# Holding a Surface That Is Greasy and Charged at Once

How does a small protein grip a surface that changes character every few residues? This site on a DUF2487 family protein from Jeotgalibacillus sets greasy and aromatic side chains beside a proline-rich loop, with charges of both signs around them. A binder must cover the greasy parts without stranding a charge or crowding a neighbor. Structures and outcomes here all come from computation, so read every effect on binding as a forecast, not a measurement.

The target's sequence: MIWSGKEITLYFQEKKYIDTVTVPLLPVSFGESSRQEAEQGEFIPLLTSLLERQFKGRMLLLPPFTYFSTESDEQKKQRLNDWVLQFKKEEFKNIIFVTADPFWRGHEQEFDAEIIWMPSIPMEHMDAKYKQKIVDDQVSQLVKLIVQKWQAN

The starting binder's sequence: NKSKKSEEEKEKELEEFLEFLRELFELYEKGGSEEEYKAFFKKSFEKFKELFGEDNIYTKWVYSQYLSVSQ

Here is the predicted structure of the unmutated complex.
């Protein structure tokens, strides 16, 4: 399921089967990191959209959680935790965040959710067919991680 | 002059990059330390530079990751 006007009615009808929420995490800044952050903004939504296709009937893919990378570490973590608390109120059994921002590495255990880090791929500098092969491989790795997380719950 | 690559050369680059991504994923899955990430990206950069040169898109990308974890 994706977050769209077309699919949201079906989500509420099938809510008992949709036990997993997935959210891309996207940083923004206007400085030296802008290029790398913009590349994440191309790659991670593509990756998560292909992931959702693999897990139709169990996963709800939301719009990205977007933050300024220049926010304090505590502000970023608190804002993410507010989303986690809301998802728990909605009774999602599995809360999955997907990011290419290295800030989240080493902080995964601070949340009652799963944070999966994947390296960003330079989408704008790559021939479309090689880009697709790399993205397909990354989706395969992400699928393996998510299945492992579901089995641990 | 060097902008024209054969399909065979592009496929070799892709194969090396996919192997690199799988090794990076394994490092992440086991919970690699920051020191392990730095060493992995440095070693990977040296390999890509030797195989494909400093101007190669994959070499530049691996180098940017090394800088990201080194700071």
């Amino acid at each position: 399921m994706i977050w769209s006007g077309k699919e949201i009615t079906l989500y509420f009808q099938e809510k008992k089967y949709i036990d997993t929420v997935t959210v891309p995490l996207l940083p923004v800044s206007f400085g030296e990191s802008s290029r790398q952050e913009a590349e994440q903004g191309e790659f991670i939504p593509l990756l998560t959209s292909l992931l959702e296709r693999q897990f139709k009937g169990r996963m709800l893919l939301l719009p990205p959680f977007t933050y300024f990378s220049t926010e304090s570490d505590e502000q970023k973590k608190q804002r993410l935790n507010d989303w986690v608390l809301q998802f728990k109120k909605e009774e999602f059994k599995n809360i999955i965040f997907v990011t290419a921002d290295p800030f989240w590495r080493g902080h995964e255990q601070e949340f009652d959710a799963e944070i999966i880090w994947m390296p960003s791929i330079p989408m704008e500098h790559m021939d479309a067919k090689y880009k697709q092969k790399i993205v397909d491989d990354q989706v395969s790795q992400l699928v393996k991680l998510i299945v492992q997380k579901w089995q641990a719950n | 002059n060097k902008s024209k690559k054969s399909e065979e050369e592009k496929e070799k680059e892709l194969e090396e990059f996919l192997e690199f991504l799988r090794e990076l994923f394994e490092l992440y899955e086991k919970g690699g330390s920051e020191e392990e990430y730095k060493a992995f990206f440095k070693k990977s950069f040296e390999k890509f530079k030797e195989l494909f040169g400093e101007d190669n898109i994959y070499t530049k990308w691996v180098y940017s990751q090394y800088l990201s974890v080194s700071q």

The binder has three helices, and helix 1 supplies most of the contacts. Near its start, E7 pairs with the target's K129; further along, L14, F17 and L18 meet I134, and Y28 reaches E108. From helix 3, W61 covers the loop from P119 to P122. Each round tests substitutions on the working design, the best version so far.

## Helix 1 over the target's W117 and M118

What happens if F25 on helix 1 becomes I and V69 near the end of helix 3 becomes A, as F25I + V69A? Predicted binding is much stronger, and both substitutions join the working design. F25 lies against the target's M118, Q141 and L145; I25 keeps the first two and trades L145 for P119. V69 has only a glancing contact with R105, and A69 has no lasting one. The smaller I may simply fit this greasy patch better than a ring.

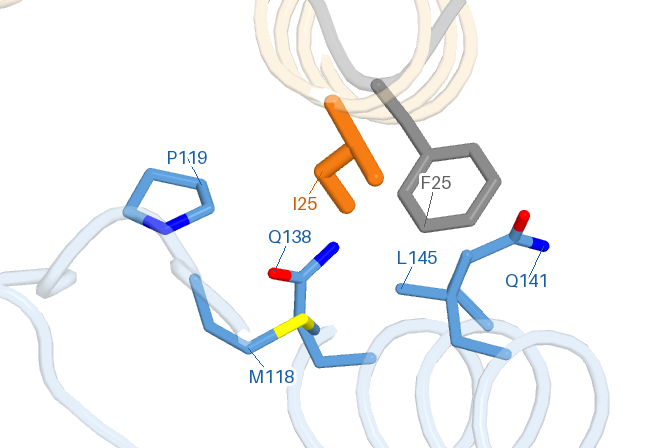
Close-up of F25I, with the old side chain gray, the new one orange and the target's M118, P119, Q138, Q141 and L145 blue. These views use one predicted model apiece and draw its polar contacts as dashes; a bond that most other predictions lack is treated as absent in the text.

Can helix 1 change at four places at once, with K4G + L24A + Y28S + E29Q? The calculation strongly favors the set, and all four are carried forward. A24 still meets the target's W117 and P119. S28 keeps W117 but loses Y28's contact with R105 and hydrogen bond to E108, while Q29 keeps L145 and loses a salt bridge with K149. Position 4 has no steady contact either way. Less bulk may help the neighbors settle, since the binder's F17 now reaches P122 and L21 reaches Q138, but no single substitution can claim the gain.

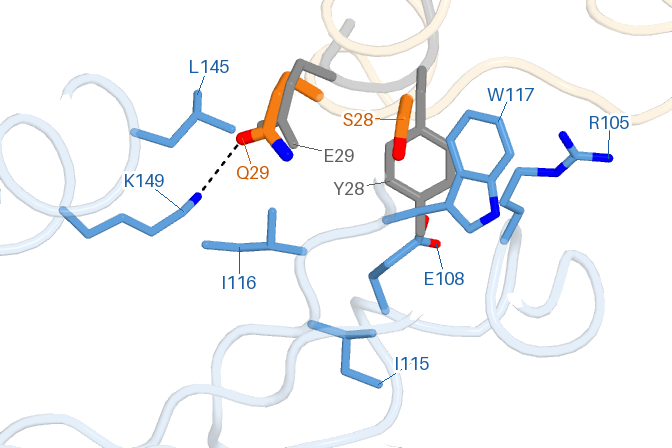
Close-up of Y28S and E29Q, with the target's R105, E108, I115, I116, W117, L145 and K149.

Would an acid at position 28 do well, paired with a new hydroxyl on helix 2, in S28D + F41Y? The predicted effect is negative, and the working design stays as it was. D28 keeps S28's contact with the target's W117 and even adds a salt bridge with R105. Position 41 touches the target only lightly before and after. The contacts do not explain the loss.

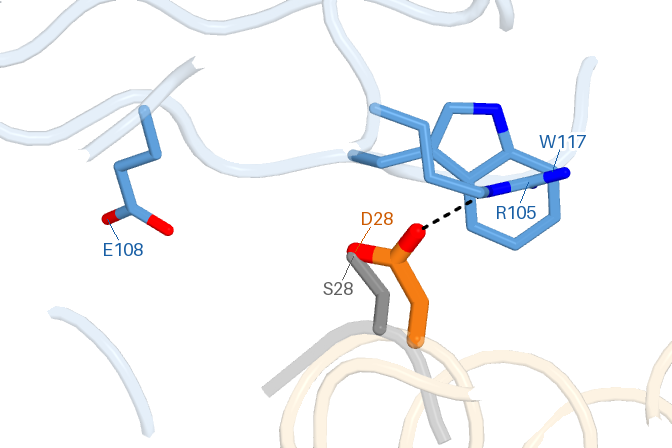
Close-up of S28D, with the target's R105, E108 and W117.

## The Y130 end and the greasy face of helix 1

Does the charge at position 10 matter, if K10N on helix 1 is tried with S68E on helix 3? Predicted binding hardly moves, so neither substitution is kept. K10 rests against the target's Y130; N10 does too, and adds a hydrogen bond to it. E68 turns a slight contact with P102 into a firmer one. With Y130 still covered, a near-neutral result seems reasonable.

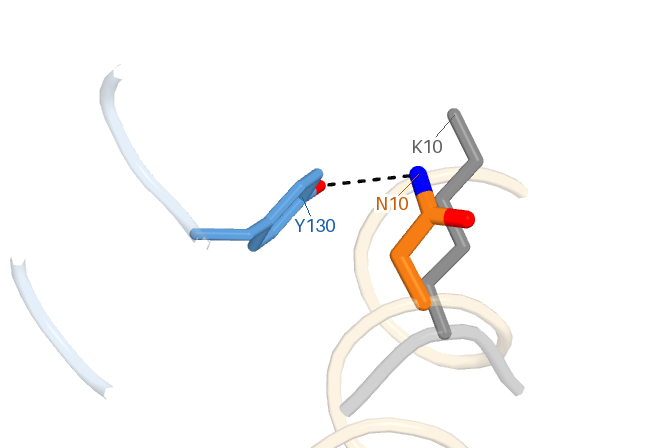
Close-up of K10N, with the target's Y130.

What if E7 gives up its charge and L21 loses a little bulk, both on helix 1, as E7T + L21V? Binding is predicted to diminish sharply, and both are dropped. E7 holds the target's K129 by a salt bridge and Y130 by a hydrogen bond, while T7 holds nothing steadily. L21 spans P119, I121 and Q138; V21 keeps only Q138. Losing a charge pair probably hurts, but the thinner greasy contact arrives in the same round.

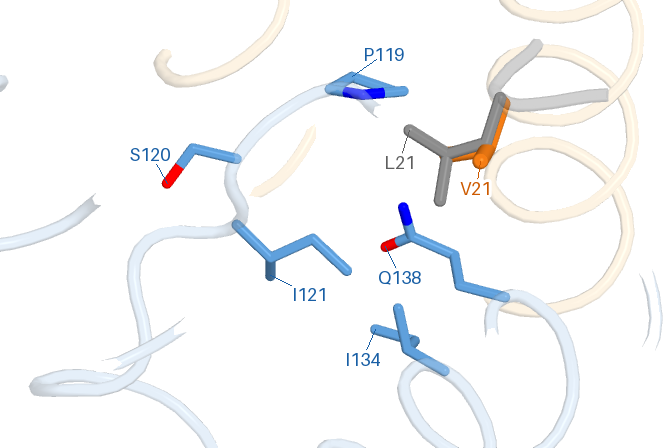
Close-up of L21V, with the target's P119, S120, I121, I134 and Q138.

How does helix 1 take four substitutions along its length, L14M + R22S + S28E + Q29D? The modelled interaction gets much weaker, and the working design is unchanged. M14 keeps L14's contacts with the target's Y130, K133 and I134, and D29 gains a salt bridge with K149. But S22 loses R22's salt bridge with D137, and E28 brings its negative charge close to E108. Repulsion there is a likely part of the cost, though the shares cannot be separated.

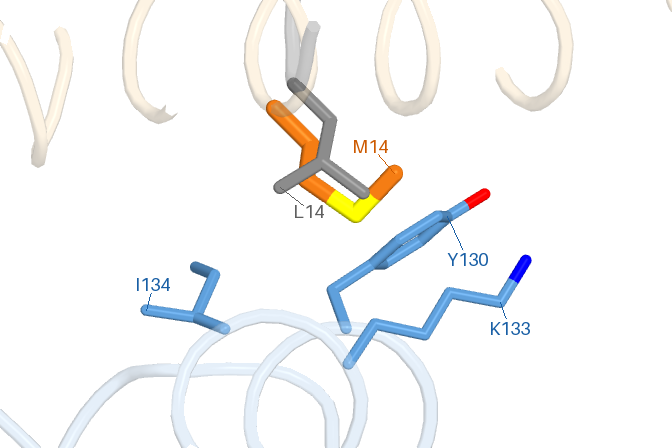
Close-up of L14M, with the target's Y130, K133 and I134.

If less bulk at position 21 has been tried, what about more, with L21F on helix 1 and F41Y on helix 2? The calculation disfavors the pair by a wide margin, and neither is kept. F21 holds all of L21's contacts with the target's P119, I121 and Q138, and adds I134. Y41 remains a slight contact. Elsewhere, the binder's E7 loses its hydrogen bond to Y130 and F17 swaps P122 for M126, so the larger ring may be disturbing its neighbors.

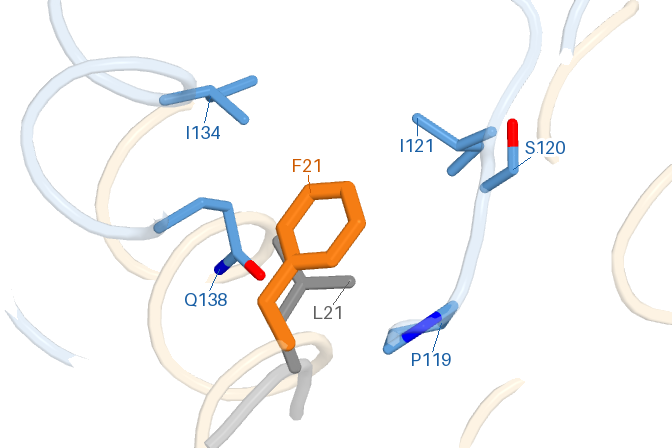
Close-up of L21F, with the target's P119, S120, I121, I134 and Q138.

Can L14 on helix 1 change to its isomer while Y37 on helix 2 gains a positive charge, as L14I + Y37R? Predicted binding is far weaker, and the working design stands. I14 keeps the target's Y130 and I134 but loses K133. R37 still touches R105, now with like charges close together, and A24 loses its contacts with W117 and P119. Repulsion at R105 is a plausible cause, with L14I a possible contributor.

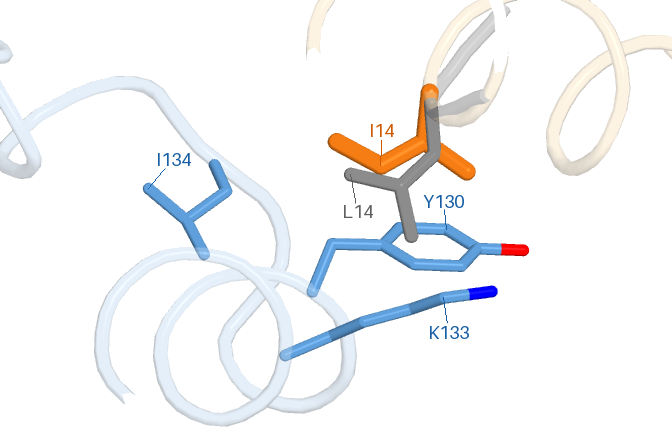
Close-up of L14I, with the target's Y130, K133 and I134.

## The D137 and Q141 side of helix 1

How much polarity can helix 1 absorb, given K10D + L18S + A24V + I25T? The predicted effect is negative, and none of the four is kept. D10 keeps the target's Y130 and V24 keeps W117 and P119. S18, however, only grazes I134 and D137, where L18 sits firmly, and T25 loses M118 and P119. Polar side chains probably serve this greasy stretch poorly, although the round does not say which substitution costs most.

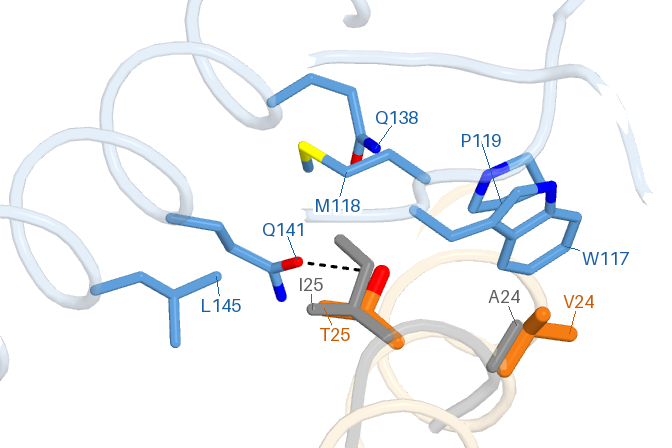
Close-up of I25T and A24V, with the target's W117, M118, P119, Q138, Q141 and L145.

What if R22 on helix 1 turns greasy while W61 on helix 3 becomes a smaller aromatic, in R22L + W61Y? Binding is predicted to weaken, and both are set aside. L22 loses the salt bridge with the target's D137 and most of the contact with Q141. Y61 keeps W61's hydrogen bond to the backbone of S120 but lets go of I121. The missing charge pair is a likely reason, though not an isolated one.

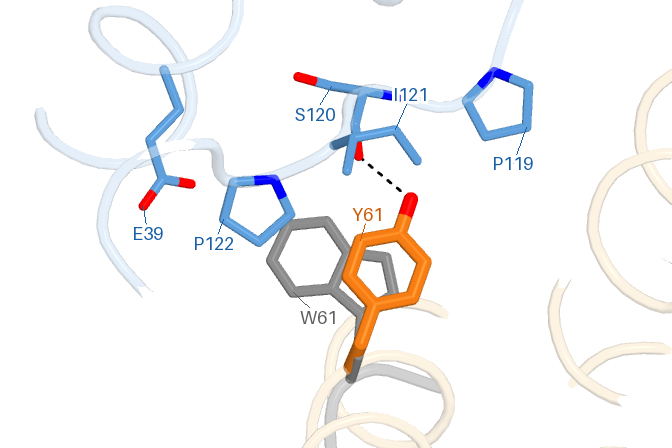
Close-up of W61Y, with the target's E39, P119, S120, I121 and P122.

Does trimming both positions 22 and 25 on helix 1 help, as R22A + I25V? The modelled interaction gets weaker, and the working design does not change. A22 loses the salt bridge with the target's D137 and only skims Q141. V25 keeps M118 and P119 but no longer meets Q141. Once more the loss of charge pairing probably counts, with the smaller V25 as a second suspect.

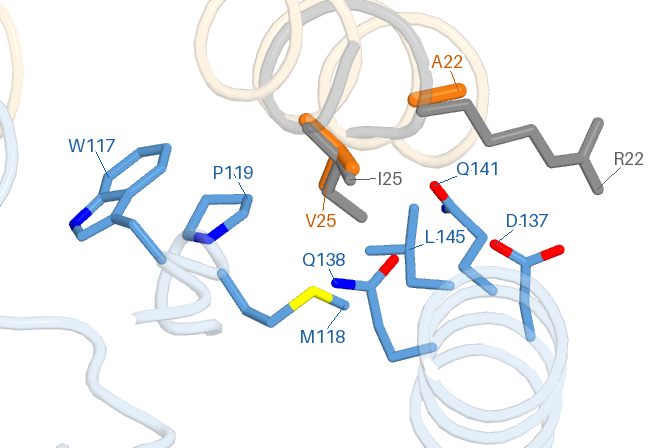
Close-up of I25V and R22A, with the target's W117, M118, P119, D137, Q138, Q141 and L145.

## Helix 2 beside R105

What do E26A on helix 1 and Y37F on helix 2 do together, each removing a polar group? The calculation favors the pair, and both enter the working design. Position 26 has no steady contact before or after. Y37 lies against the target's R105; F37 does the same and also reaches W117. That extra aromatic contact is the likelier source of the gain, although E26A is never tested alone.

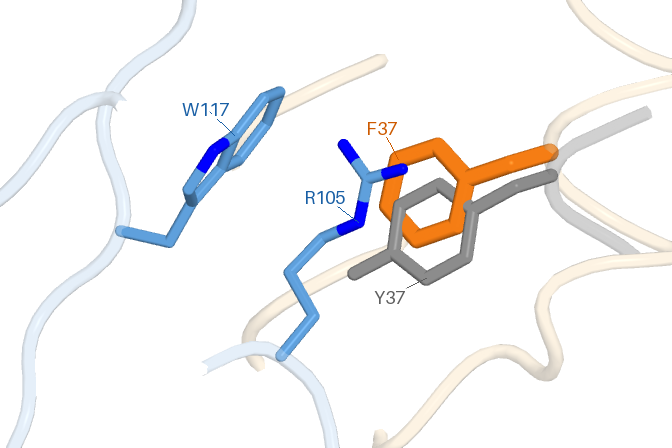
Close-up of Y37F, with the target's R105 and W117.

Could a negative charge at position 37 serve better beside R105, tried as I25M + F37E? Predicted binding drops steeply, so I25 and F37 remain. E37 does form a salt bridge with the target's R105, but the binder's E34 loses its own, and the contact with W117 goes. M25 keeps M118 and Q141 without P119. The new charge pair seems to replace an old one rather than add to it, at the price of greasy contact.

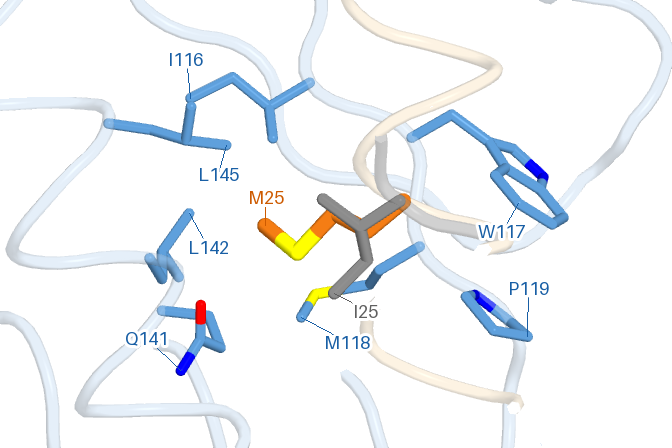
Close-up of I25M, with the target's I116, W117, M118, P119, Q141, L142 and L145.

## Helix 3 and the loop from P119 to P122

How much depends on the large ring at position 61, if F45Y on helix 2 comes with W61V on helix 3? The calculation sees almost no difference, and neither substitution is adopted. W61 covers the target's S120, I121 and P122 and hydrogen-bonds to the backbone of S120; V61 keeps only P122. Position 45 has no steady contact in either form. The contacts do not explain why so visible a loss costs so little.

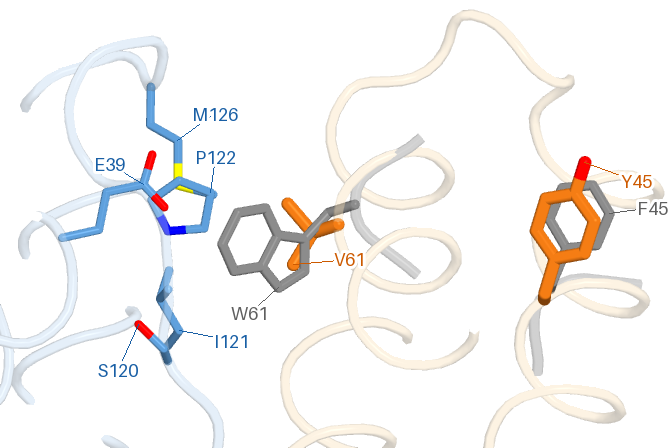
Close-up of W61V and F45Y, with the target's E39, S120, I121, P122 and M126.

Can the far end of helix 3 add grip through S64K + S68L? Predicted binding stays about level, and the serines remain. K64 gains a salt bridge with the target's E39, and L68 settles against Q36, which S68 only brushes. Gains at an exposed edge may be worth little.

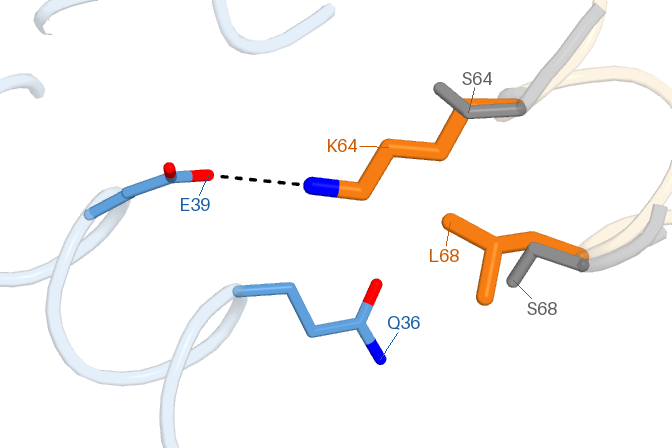
Close-up of S64K and S68L, with the target's Q36 and E39.

## Charges and bulk along helices 1 and 2

Is a greasy side chain at position 11 a fair exchange for a charge, when E11L joins Q29N on helix 1? Binding is predicted to diminish, and both are left out. E11 forms a salt bridge with the target's K133; L11 gives that up and leans on Y130 instead. N29 keeps Q29's contact with L145. The lost charge pair is the clearer suspect, but F37 also loses W117 in this round.

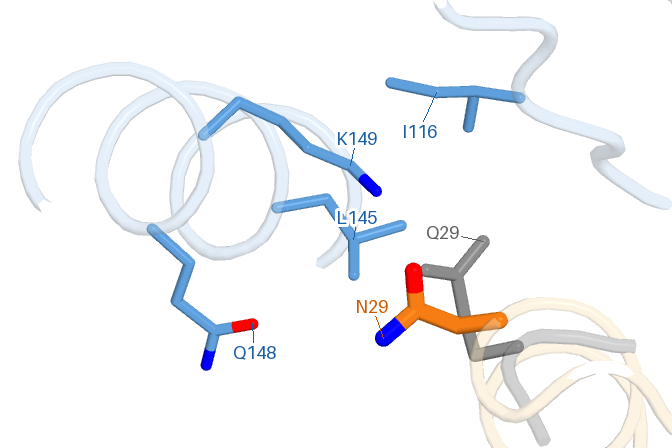
Close-up of Q29N, with the target's I116, L145, Q148 and K149.

What follows from shrinking L21 on helix 1 and reversing the charge of E34 on helix 2, as L21A + E34R? The predicted effect is negative, and the working design keeps L21 and E34. A21 only grazes the target's P119 and Q138 and loses I121, while R34 gives up E34's salt bridge with R105. Either loss could plausibly weaken the interface.

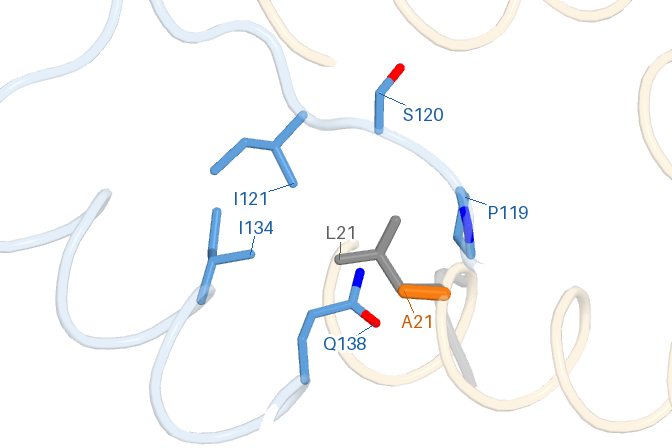
Close-up of L21A, with the target's P119, S120, I121, I134 and Q138.

## The whole interface

The overall best design carries F25I + V69A, K4G + L24A + Y28S + E29Q and E26A + Y37F, and its predicted binding is much stronger than the start's.

The final sequence: NKSGKSEEEKEKELEEFLEFLREAIALSQKGGSEEEFKAFFKKSFEKFKELFGEDNIYTKWVYSQYLSASQ

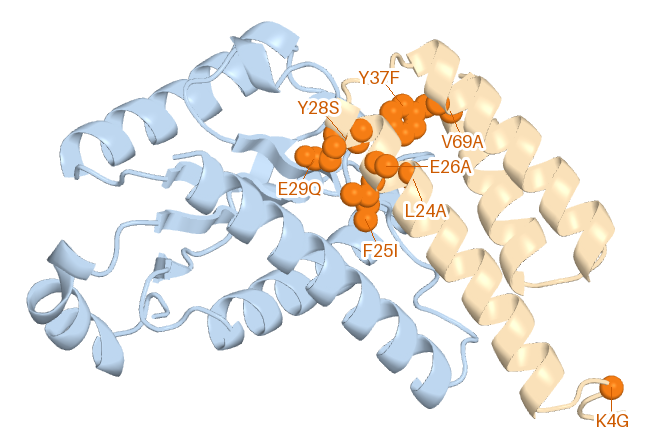
The whole final complex, with the target pale blue, the binder pale orange and the side chains that differ from the start as orange spheres.

What does this target want from a binder? The predictions favor a greasy helix 1 edged with well-matched charges. L at 14, 18 and 21 covers I134 and its surroundings; every replacement there, larger, smaller or more polar, falls in a losing round. At 25, I does better than F, while V, M and T all appear in losing rounds.

Near W117, small side chains are favored: A at 24 and S at 28, with acids at 28 best avoided. Q at 29 has the better record than D or N, though always in company. At 37, the flat, uncharged F is favored over Y, and both R and E look poor.

Around the edge, the favored charges oppose the target's: E7 to K129, E11 to K133, R22 to D137 and E34 to R105. Yet a new salt bridge is no guarantee, as D28 and E37 show. Positions 10, 61, 64 and 68 look more forgiving. Because substitutions always came in groups, these are leanings to test one at a time, not settled rules.